# Side-chain choices in a minibinder for a Roadblock/LAMTOR2 domain protein

Target, a Roadblock/LAMTOR2 domain-containing protein from Actinomycetes: MVQDEIARELAGLRERVTGVTGSVVAASDGLVVASDSPGGRAQALAALAAAGLGLAHRTSHEAALGPLREVETRCQGGHMVVYAVGAEALMAVLGDEGLDGATLRRESRGTVERIGRLLQVTGAL

Starting minibinder, 94 residues: SKEEEEYLILRILILNLIVRMEDFLETHEASLYSARVAAKHLKQYKKEVEEMDKRNGSPEVELLKEFVKKAQKLLEEFKVQAKEVEKERKKRRN

Modelled complex:
């Protein structure tokens, strides 16, 4: 199943990036496709991530900032970073206080591309 | 409560779908693929609203029904645009 392949990509990201505690891939409306270790809150987090990503897209358009790169929610206990995955999906990554942001930024590009290809080829949304 | 959280999540999902379809329509980016995804997800959300209504009908659930109706109307517009975009693509190939 493509969901299992996506989950393996997410687990790989967690293994390669210090401080990643979980992640979720969802359709752009927030419906979960696959997740890695979000503690049973994947659907709620994905729905919120999708809403935030949508607002950020509109913000970048209104402010003439160009294409959106990412949305980061920085908190005292950790972070959530949301990436667009093509036009139809997103990846939300959760990290603790030790999240290695620079490594996440580097590693996420390949993960986003591979997940995007998996979704496109299989039509899994 | 758990029921309140379920309601809020479903409301967010339906509204996200509505906004997403509106954005695609405004930019003329509706496609047959995106229409299929939207239809599939709306069918799932509609079913979830109906199940919630069976358990406990309420003014809040009636609001979700109204959002589903709006999404259904938008989906029909979305499908029309998706077909128009597909026809123009075929003309350019010839």
């Amino acid at each position: 199943m493509v969901q299992d392949e996506i989950a393996r990509e997410l687990a790989g990201l967690r293994e390669r990036v210090t401080g990643v505690t979980g992640s979720v891939v969802a359709a752009s409306d927030g419906l979960v496709v696959a997740s890695d270790s979000p503690g049973g809150r994947a659907q709620a987090l994905a729905a919120l991530a999708a809403a935030g990503l949508g607002l950020a897209h509109r913000t970048s358009h209104e402010a003439a900032l160009g294409p959106l790169r990412e949305v980061e929610t920085r908190c005292q206990g950790g972070h959530m970073v949301v990436y667009a995955v093509g036009a139809e999906a997103l990846m939300a990554v959760l990290g603790d206080e030790g999240l290695d942001g620079a490594t996440l930024r580097r590693e996420s590009r390949g993960t986003v591309e591979r997940i995007g290809r998996l979704l496109q080829v299989t039509g899994a949304l | 409560s758990k029921e309140e959280e379920e309601y809020l999540i479903l409301r967010i999902l339906i509204l996200n779908l509505i906004v997403r379809m509106e954005d695609f329509l405004e930019t003329h980016e509706a496609s047959l693929y995106s229409a299929r995804v939207a239809a599939k997800h709306l069918k799932q959300y509609k079913k979830e609203v109906e199940e919630m209504d069976k358990r406990n009908g309420s003014p809040e659930v009636e609001l979700l029904k109204e959002f589903v109706k709006k999404a259904q109307k938008l989906l029909e517009e979305f499908k029309v645009q998706a077909k128009e975009v597909e026809k123009e693509r075929k003309k350019r190939r010839n």

The site combines a helical face of the target, running from Arg41 to His61, with loops bearing Ser28 to Val32, Ala87 and Glu88, and the terminal Leu125. The binder's first helix lies against the helical face and neighbouring loops, while its second helix meets loop residues.

All structures and outcomes here are computed predictions, and no binding has been measured. Each design is compared with the template, meaning the best design so far, which is initially the starting sequence.

## K40A

Binder Lys40, on the second helix, rests against target Leu125 and hydrogen-bonds to its backbone. What happens when it is shortened to alanine?

Result: Predicted affinity falls sharply. The binder can no longer be placed reliably, which suggests that lysine's reach to the end of the target chain helps anchor the second helix.

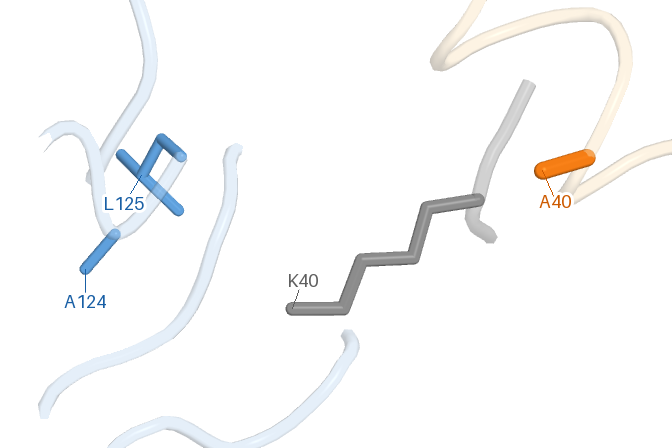
K40A near target Ala124 and Leu125, with the old side chain gray, the new one orange and target residues blue. In every panel, a dashed line is a polar contact in that particular model; a bond that most other predictions lack is treated as absent in the text.

## H41N

Binder His41, also on the second helix, hydrogen-bonds to target Asp29 and lies against Leu31. How does asparagine fare there?

Result: The edit is predicted to be strongly deleterious, and no dependable binding arrangement emerges. Asparagine can donate hydrogen bonds, but may lack the ring's reach and packing surface.

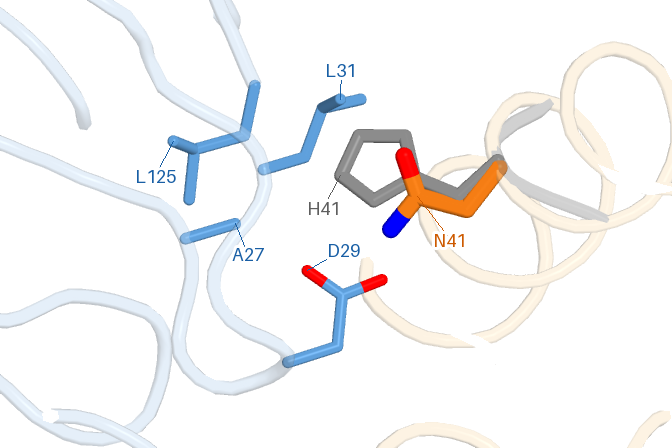
H41N overlaid on the template's pose, with target Ala27, Asp29, Leu31 and Leu125.

## D23G

Binder Asp23, on the first helix, only grazes target Arg58. What follows from replacing it with glycine?

Result: The modelled interaction gets weaker. Gly23 has no persistent contact with the target. Losing a negative charge near Arg58 may matter, as may glycine's tendency to loosen a helix.

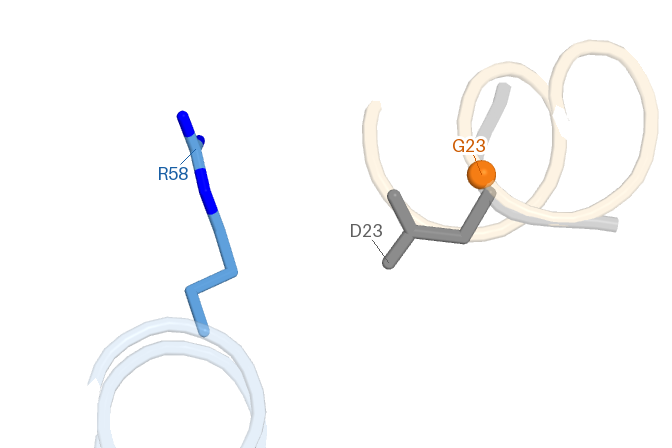
D23G beside target Arg58.

## R20W

Binder Arg20, on the first helix, touches target Ser28 and hydrogen-bonds to it and to the Ala87 backbone. What does tryptophan do here?

Result: The edit is predicted to be about neutral, and the template keeps arginine. Trp20 retains the Ala87 bond and sits against target Ser28 and Glu88, while binder Asn16 and Phe24 gain contact with target Ala50 and Ala87, respectively. The added packing may offset the lost Ser28 hydrogen bond.

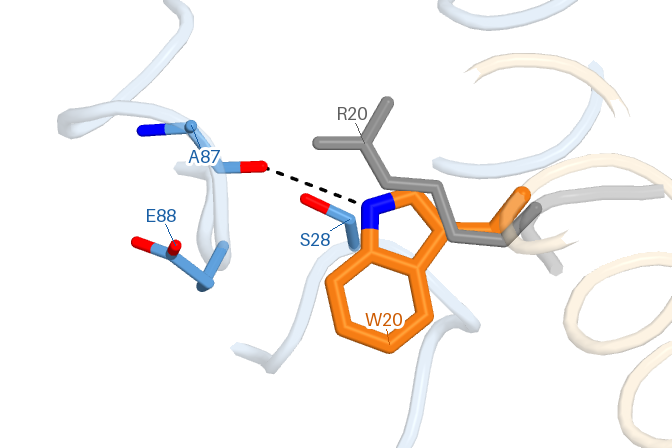
R20W with target Ser28, Ala87 and Glu88.

## H41L

Binder His41 combines a hydrogen bond to target Asp29 with contact to Leu31. What is the effect of a purely hydrophobic leucine?

Result: Predicted affinity falls steeply, leaving the binder's position uncertain. Leucine could suit target Leu31, but it cannot hydrogen-bond and probably leaves the Asp29 carboxylate short of a partner.

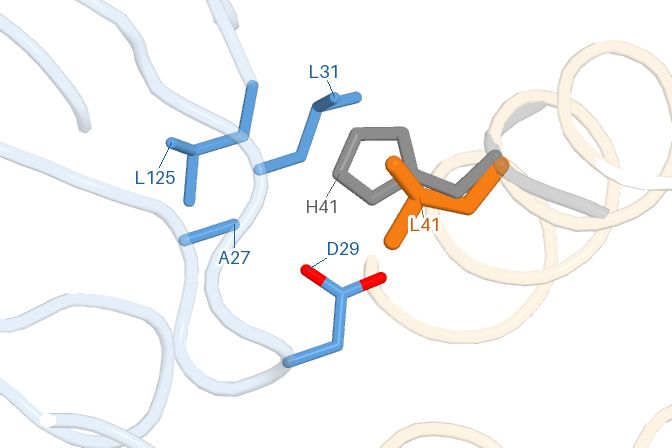
H41L superimposed on the template's pose, with target Ala27, Asp29, Leu31 and Leu125.

## K40G

Glycine removes the side chain through which binder Lys40 touches and hydrogen-bonds to target Leu125. How does the design respond?

Result: This edit is expected to reduce affinity greatly. As with alanine, no convincing complex forms in the prediction, pointing to the missing lysine contacts more than to glycine's flexibility alone.

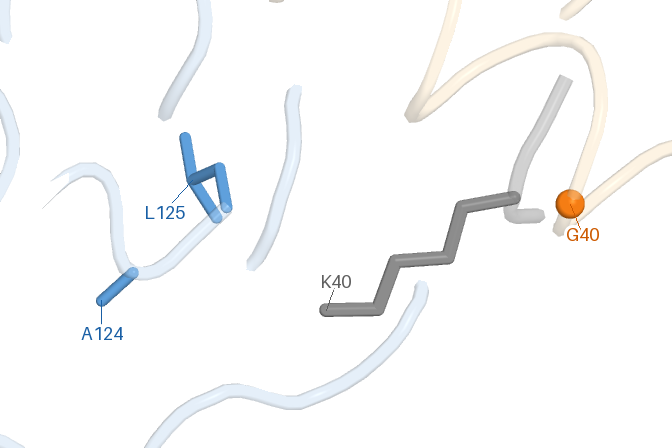
K40G near target Ala124 and Leu125.

## Y45V

Binder Tyr45, on the second helix, leans on target Asp29 and hydrogen-bonds to it. What changes with the smaller valine?

Result: The modelled interaction gets weaker. Val45 touches target Leu31 instead, and binder Leu13 also gains that contact, while binder Gln44 loses it and Arg20 loses its bond to target Ser28. The new hydrophobic contacts apparently cannot replace tyrosine's hold on Asp29.

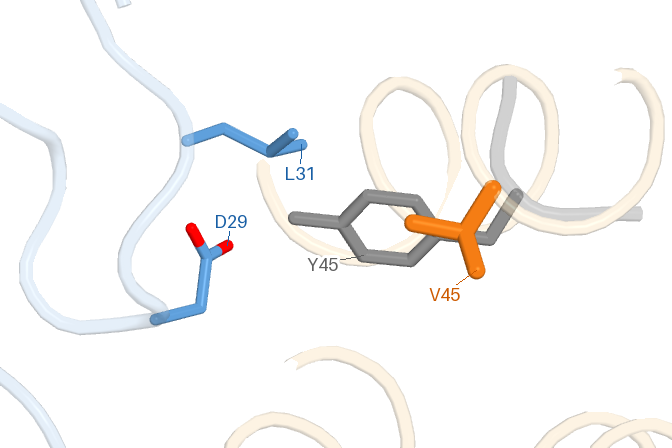
Y45V with target Asp29 and Leu31.

## H41R

Binder His41 contacts target Leu31 and hydrogen-bonds to the acidic Asp29. What does a positively charged arginine do in its place?

Result: A large fall in predicted affinity follows, with no trustworthy placement of the binder. Although the charge complements Asp29, arginine may be too long for the space histidine occupies.

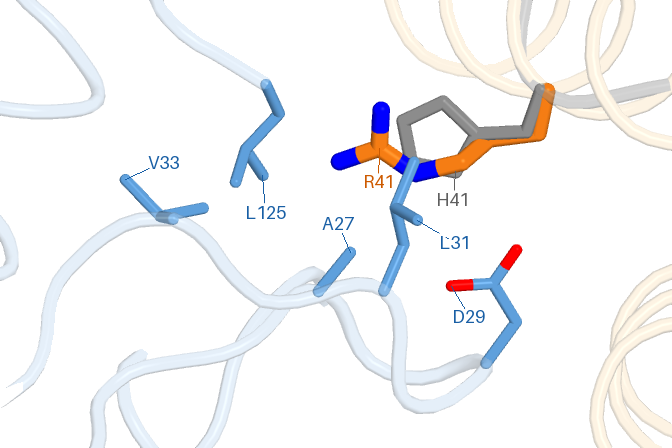
H41R laid onto the template's pose, with target Ala27, Asp29, Leu31, Val33 and Leu125.

## L13R

Binder Leu13, on the first helix, sits against target Gly30 and Ala47. How does arginine compare?

Result: Predicted affinity rises, and this design becomes the template. Arg13 lies along target Gly30 and Leu31, hydrogen-bonding to the Gly30 backbone and to Gln43. Its long stem probably supplies packing while its tip reaches polar groups that leucine cannot use.

Elsewhere, binder Ile9 meets target Gln43, binder Asn16 meets target Ala50, and binder Ser34 hydrogen-bonds to target Glu88. Binder Leu17 loses contact with target Asp29, and binder Arg20 loses its bond to target Ser28.

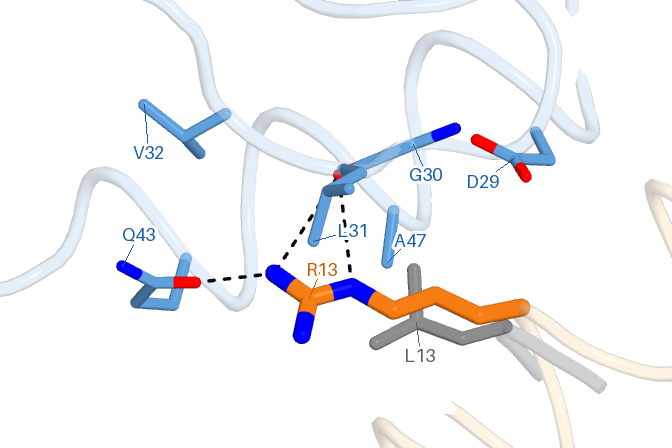
L13R among target Asp29, Gly30, Leu31, Val32, Gln43 and Ala47.

## D23F

In this template, binder Asp23 forms a salt bridge with target Arg58. What comes of exchanging it for phenylalanine?

Result: The edit is predicted to be beneficial, making L13R+D23F the template. Phe23 rests against target His57, Arg58 and His61, and covering this stretch of helix seems worth more than the salt bridge. Binder Leu17 regains target Asp29 and binder Arg20 forms a salt bridge with target Glu88, although binder Arg13 loses its bond to target Gln43.

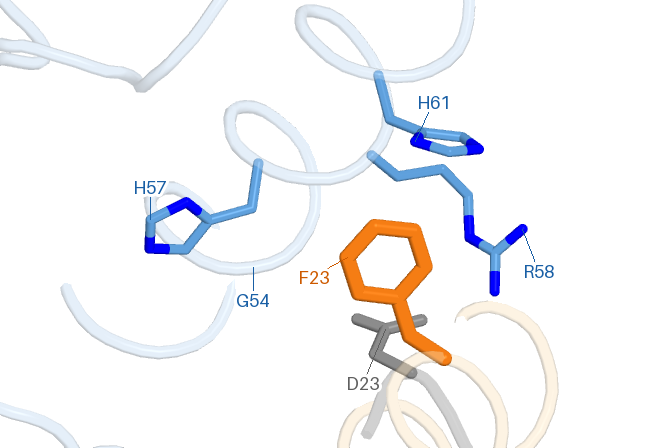
D23F with target Gly54, His57, Arg58 and His61.

## R13D

Binder Arg13 touches target Gly30 and Leu31 and hydrogen-bonds to the Gly30 backbone. What if aspartate reverses its charge?

Result: The modelled interaction gets much weaker, and the binder finds no well-defined position. Aspartate is short, cannot donate the same hydrogen bond and may be repelled by nearby target Asp29.

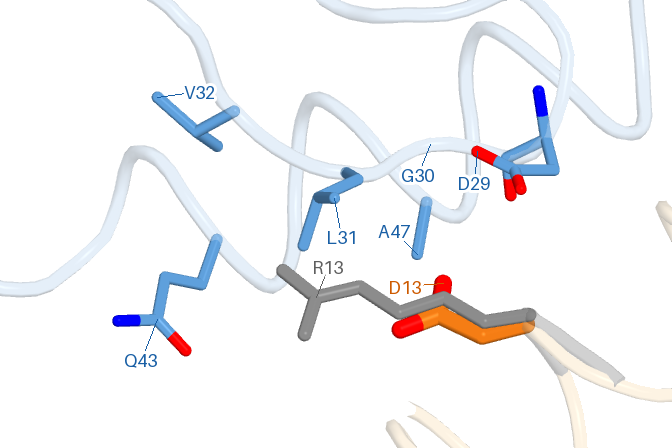
R13D overlaid on the template's pose, with target Asp29 to Val32, Gln43 and Ala47.

## R13K

Lysine keeps the charge of binder Arg13, which bonds to the target Gly30 backbone and contacts Gly30 and Leu31. How does this exchange turn out?

Result: It is expected to reduce affinity. Lys13 touches Gly30 but lacks the hydrogen bond and the Leu31 contact. Arginine's shape and hydrogen-bonding geometry therefore seem to matter beyond its charge.

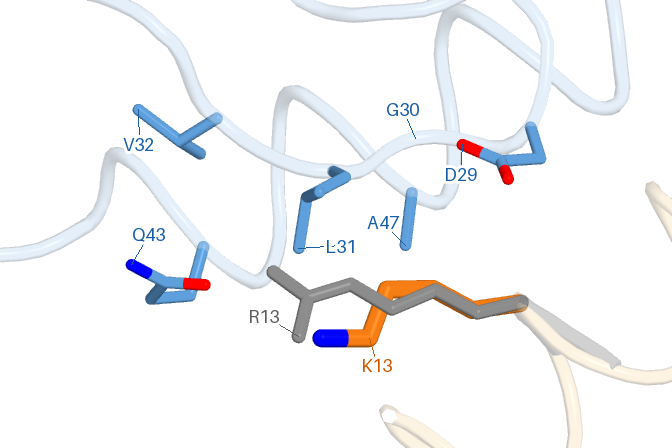
R13K near target Asp29 to Val32, Gln43 and Ala47.

## Y45K

Binder Tyr45 both touches and hydrogen-bonds to target Asp29. What happens when lysine faces that acid instead?

Result: Predicted affinity falls markedly, even though Lys45 contacts Asp29 and forms a salt bridge with it. Binder Arg20 regains its bond to target Ser28, but binder Arg13 loses its Gly30 bond and Leu31 contact, and binder Leu17 leaves Asp29. Tyrosine's rigid ring may help seat this whole target loop against the binder.

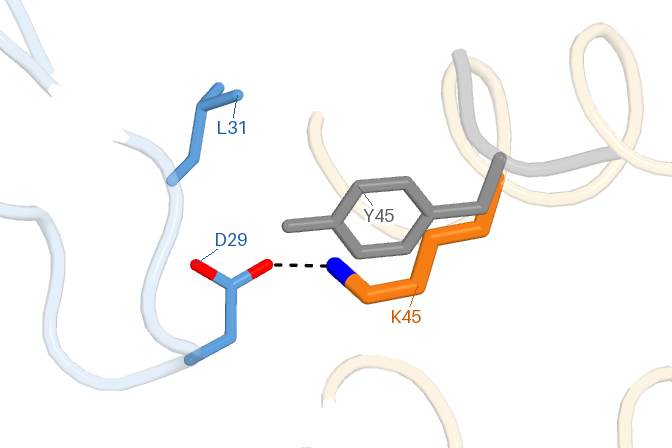
Y45K beside target Asp29 and Leu31.

## H41R on the L13R+D23F template

Binder His41 now lies against target Asp29 and Leu31, still hydrogen-bonding to Asp29. How does arginine fare in this setting?

Result: The edit is predicted to be deleterious, though less severely than before. The new arginine touches both residues and forms a salt bridge with Asp29, while binder Val37 loses target Leu125. The edited first helix may keep the complex together despite a poorer fit at position 41.

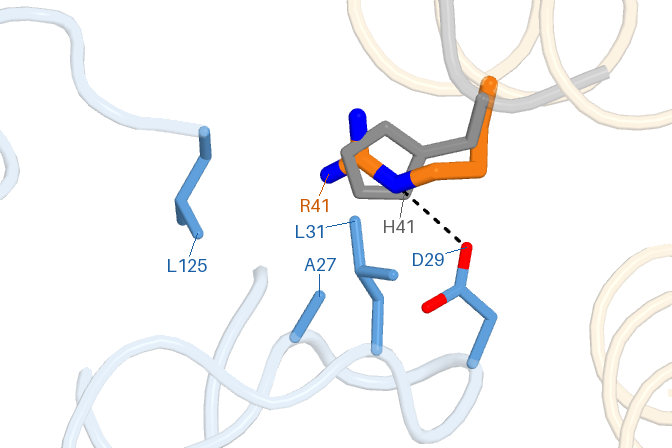
H41R with target Ala27, Asp29, Leu31 and Leu125.

## R13A

Binder Arg13 reaches target Leu31 and the Gly30 backbone. What is the effect of trimming it to alanine?

Result: The modelled interaction gets far weaker. Ala13 merely brushes target Asp29, and binder Ser34 loses its hydrogen bond to target Glu88. A methyl group is presumably too small to engage the Gly30 loop.

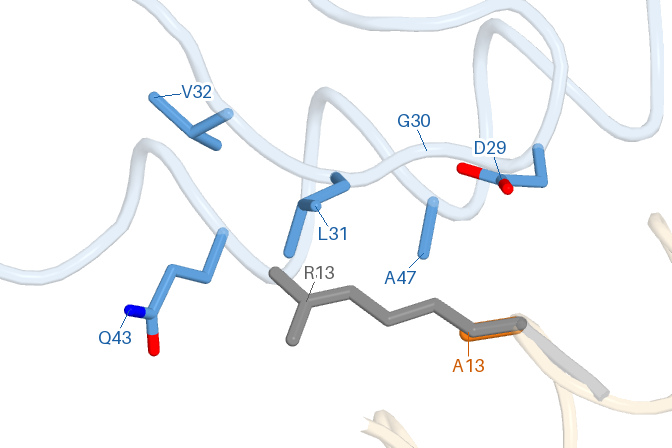
R13A among target Asp29 to Val32, Gln43 and Ala47.

## F23L

Binder Phe23 covers target His57, Arg58 and His61. How does leucine, another hydrophobic residue, compare?

Result: Predicted affinity falls. Leu23 touches the same residues, so the contacts alone do not explain the difference. A broad aromatic ring may fit the flat histidine and arginine groups better.

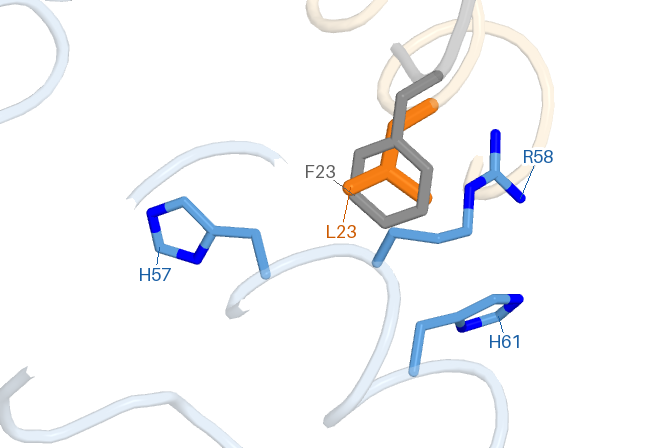
F23L with target His57, Arg58 and His61.

## V19D

Binder Val19, on the first helix, makes no lasting contact with the target. What does aspartate do there?

Result: The edit is expected to enhance affinity and joins the template. Asp19 forms a salt bridge with target Arg58, plausibly restoring the charge pairing that binder Asp23 once supplied. Binder Arg13 also regains its bond to target Gln43, while binder Leu17 loses contact with target Asp29.

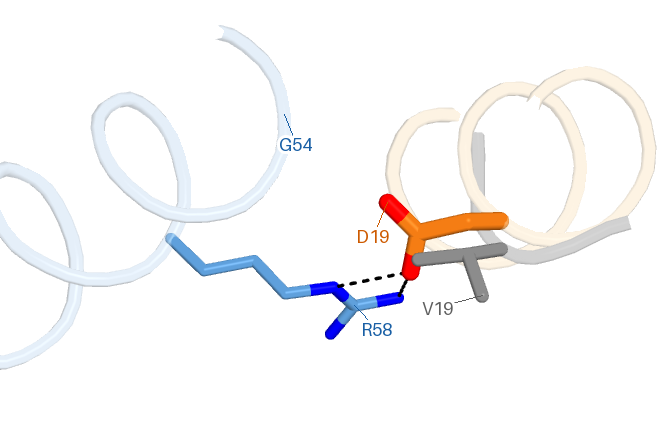
V19D beside target Gly54 and Arg58.

## L13R+V19D+D23F

The best design of the series carries these edits: SKEEEEYLILRIRILNLIDRMEFFLETHEASLYSARVAAKHLKQYKKEVEEMDKRNGSPEVELLKEFVKKAQKLLEEFKVQAKEVEKERKKRRN

Its predicted affinity is far above that of the starting design, and its interface is modelled with confidence. All three edits lie on the first helix.

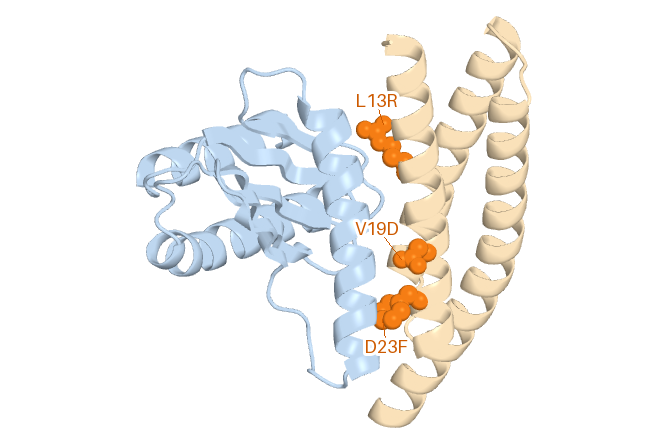
The final complex, with the target pale blue, the binder pale orange and the side chains of L13R+V19D+D23F as orange spheres.

## What this target wants from a binder

Around the target's Asp29 to Leu31 loop, the predictions favor side chains that both pack and hydrogen-bond: binder Arg13, His41 and Tyr45. Binder Lys40 plays a similar part at target Leu125. On the target helix, they favor an aromatic ring at binder position 23 against His57, Arg58 and His61, with an acid at position 19 to pair with Arg58. Binder position 20 accepts arginine or tryptophan, at least in the starting design. Binder Glu5, Ile9, Ile12 and Asn16 also line the interface, but their alternatives are untested.

The predictions disfavor small residues at binder positions 13 and 40, an acid at 13, glycine at 23, valine at 45, and asparagine or leucine at 41. They also caution against choosing by charge alone. Lysine does not match arginine at 13, and arginine at 41 or lysine at 45 lowers predicted affinity even when it forms a salt bridge with target Asp29.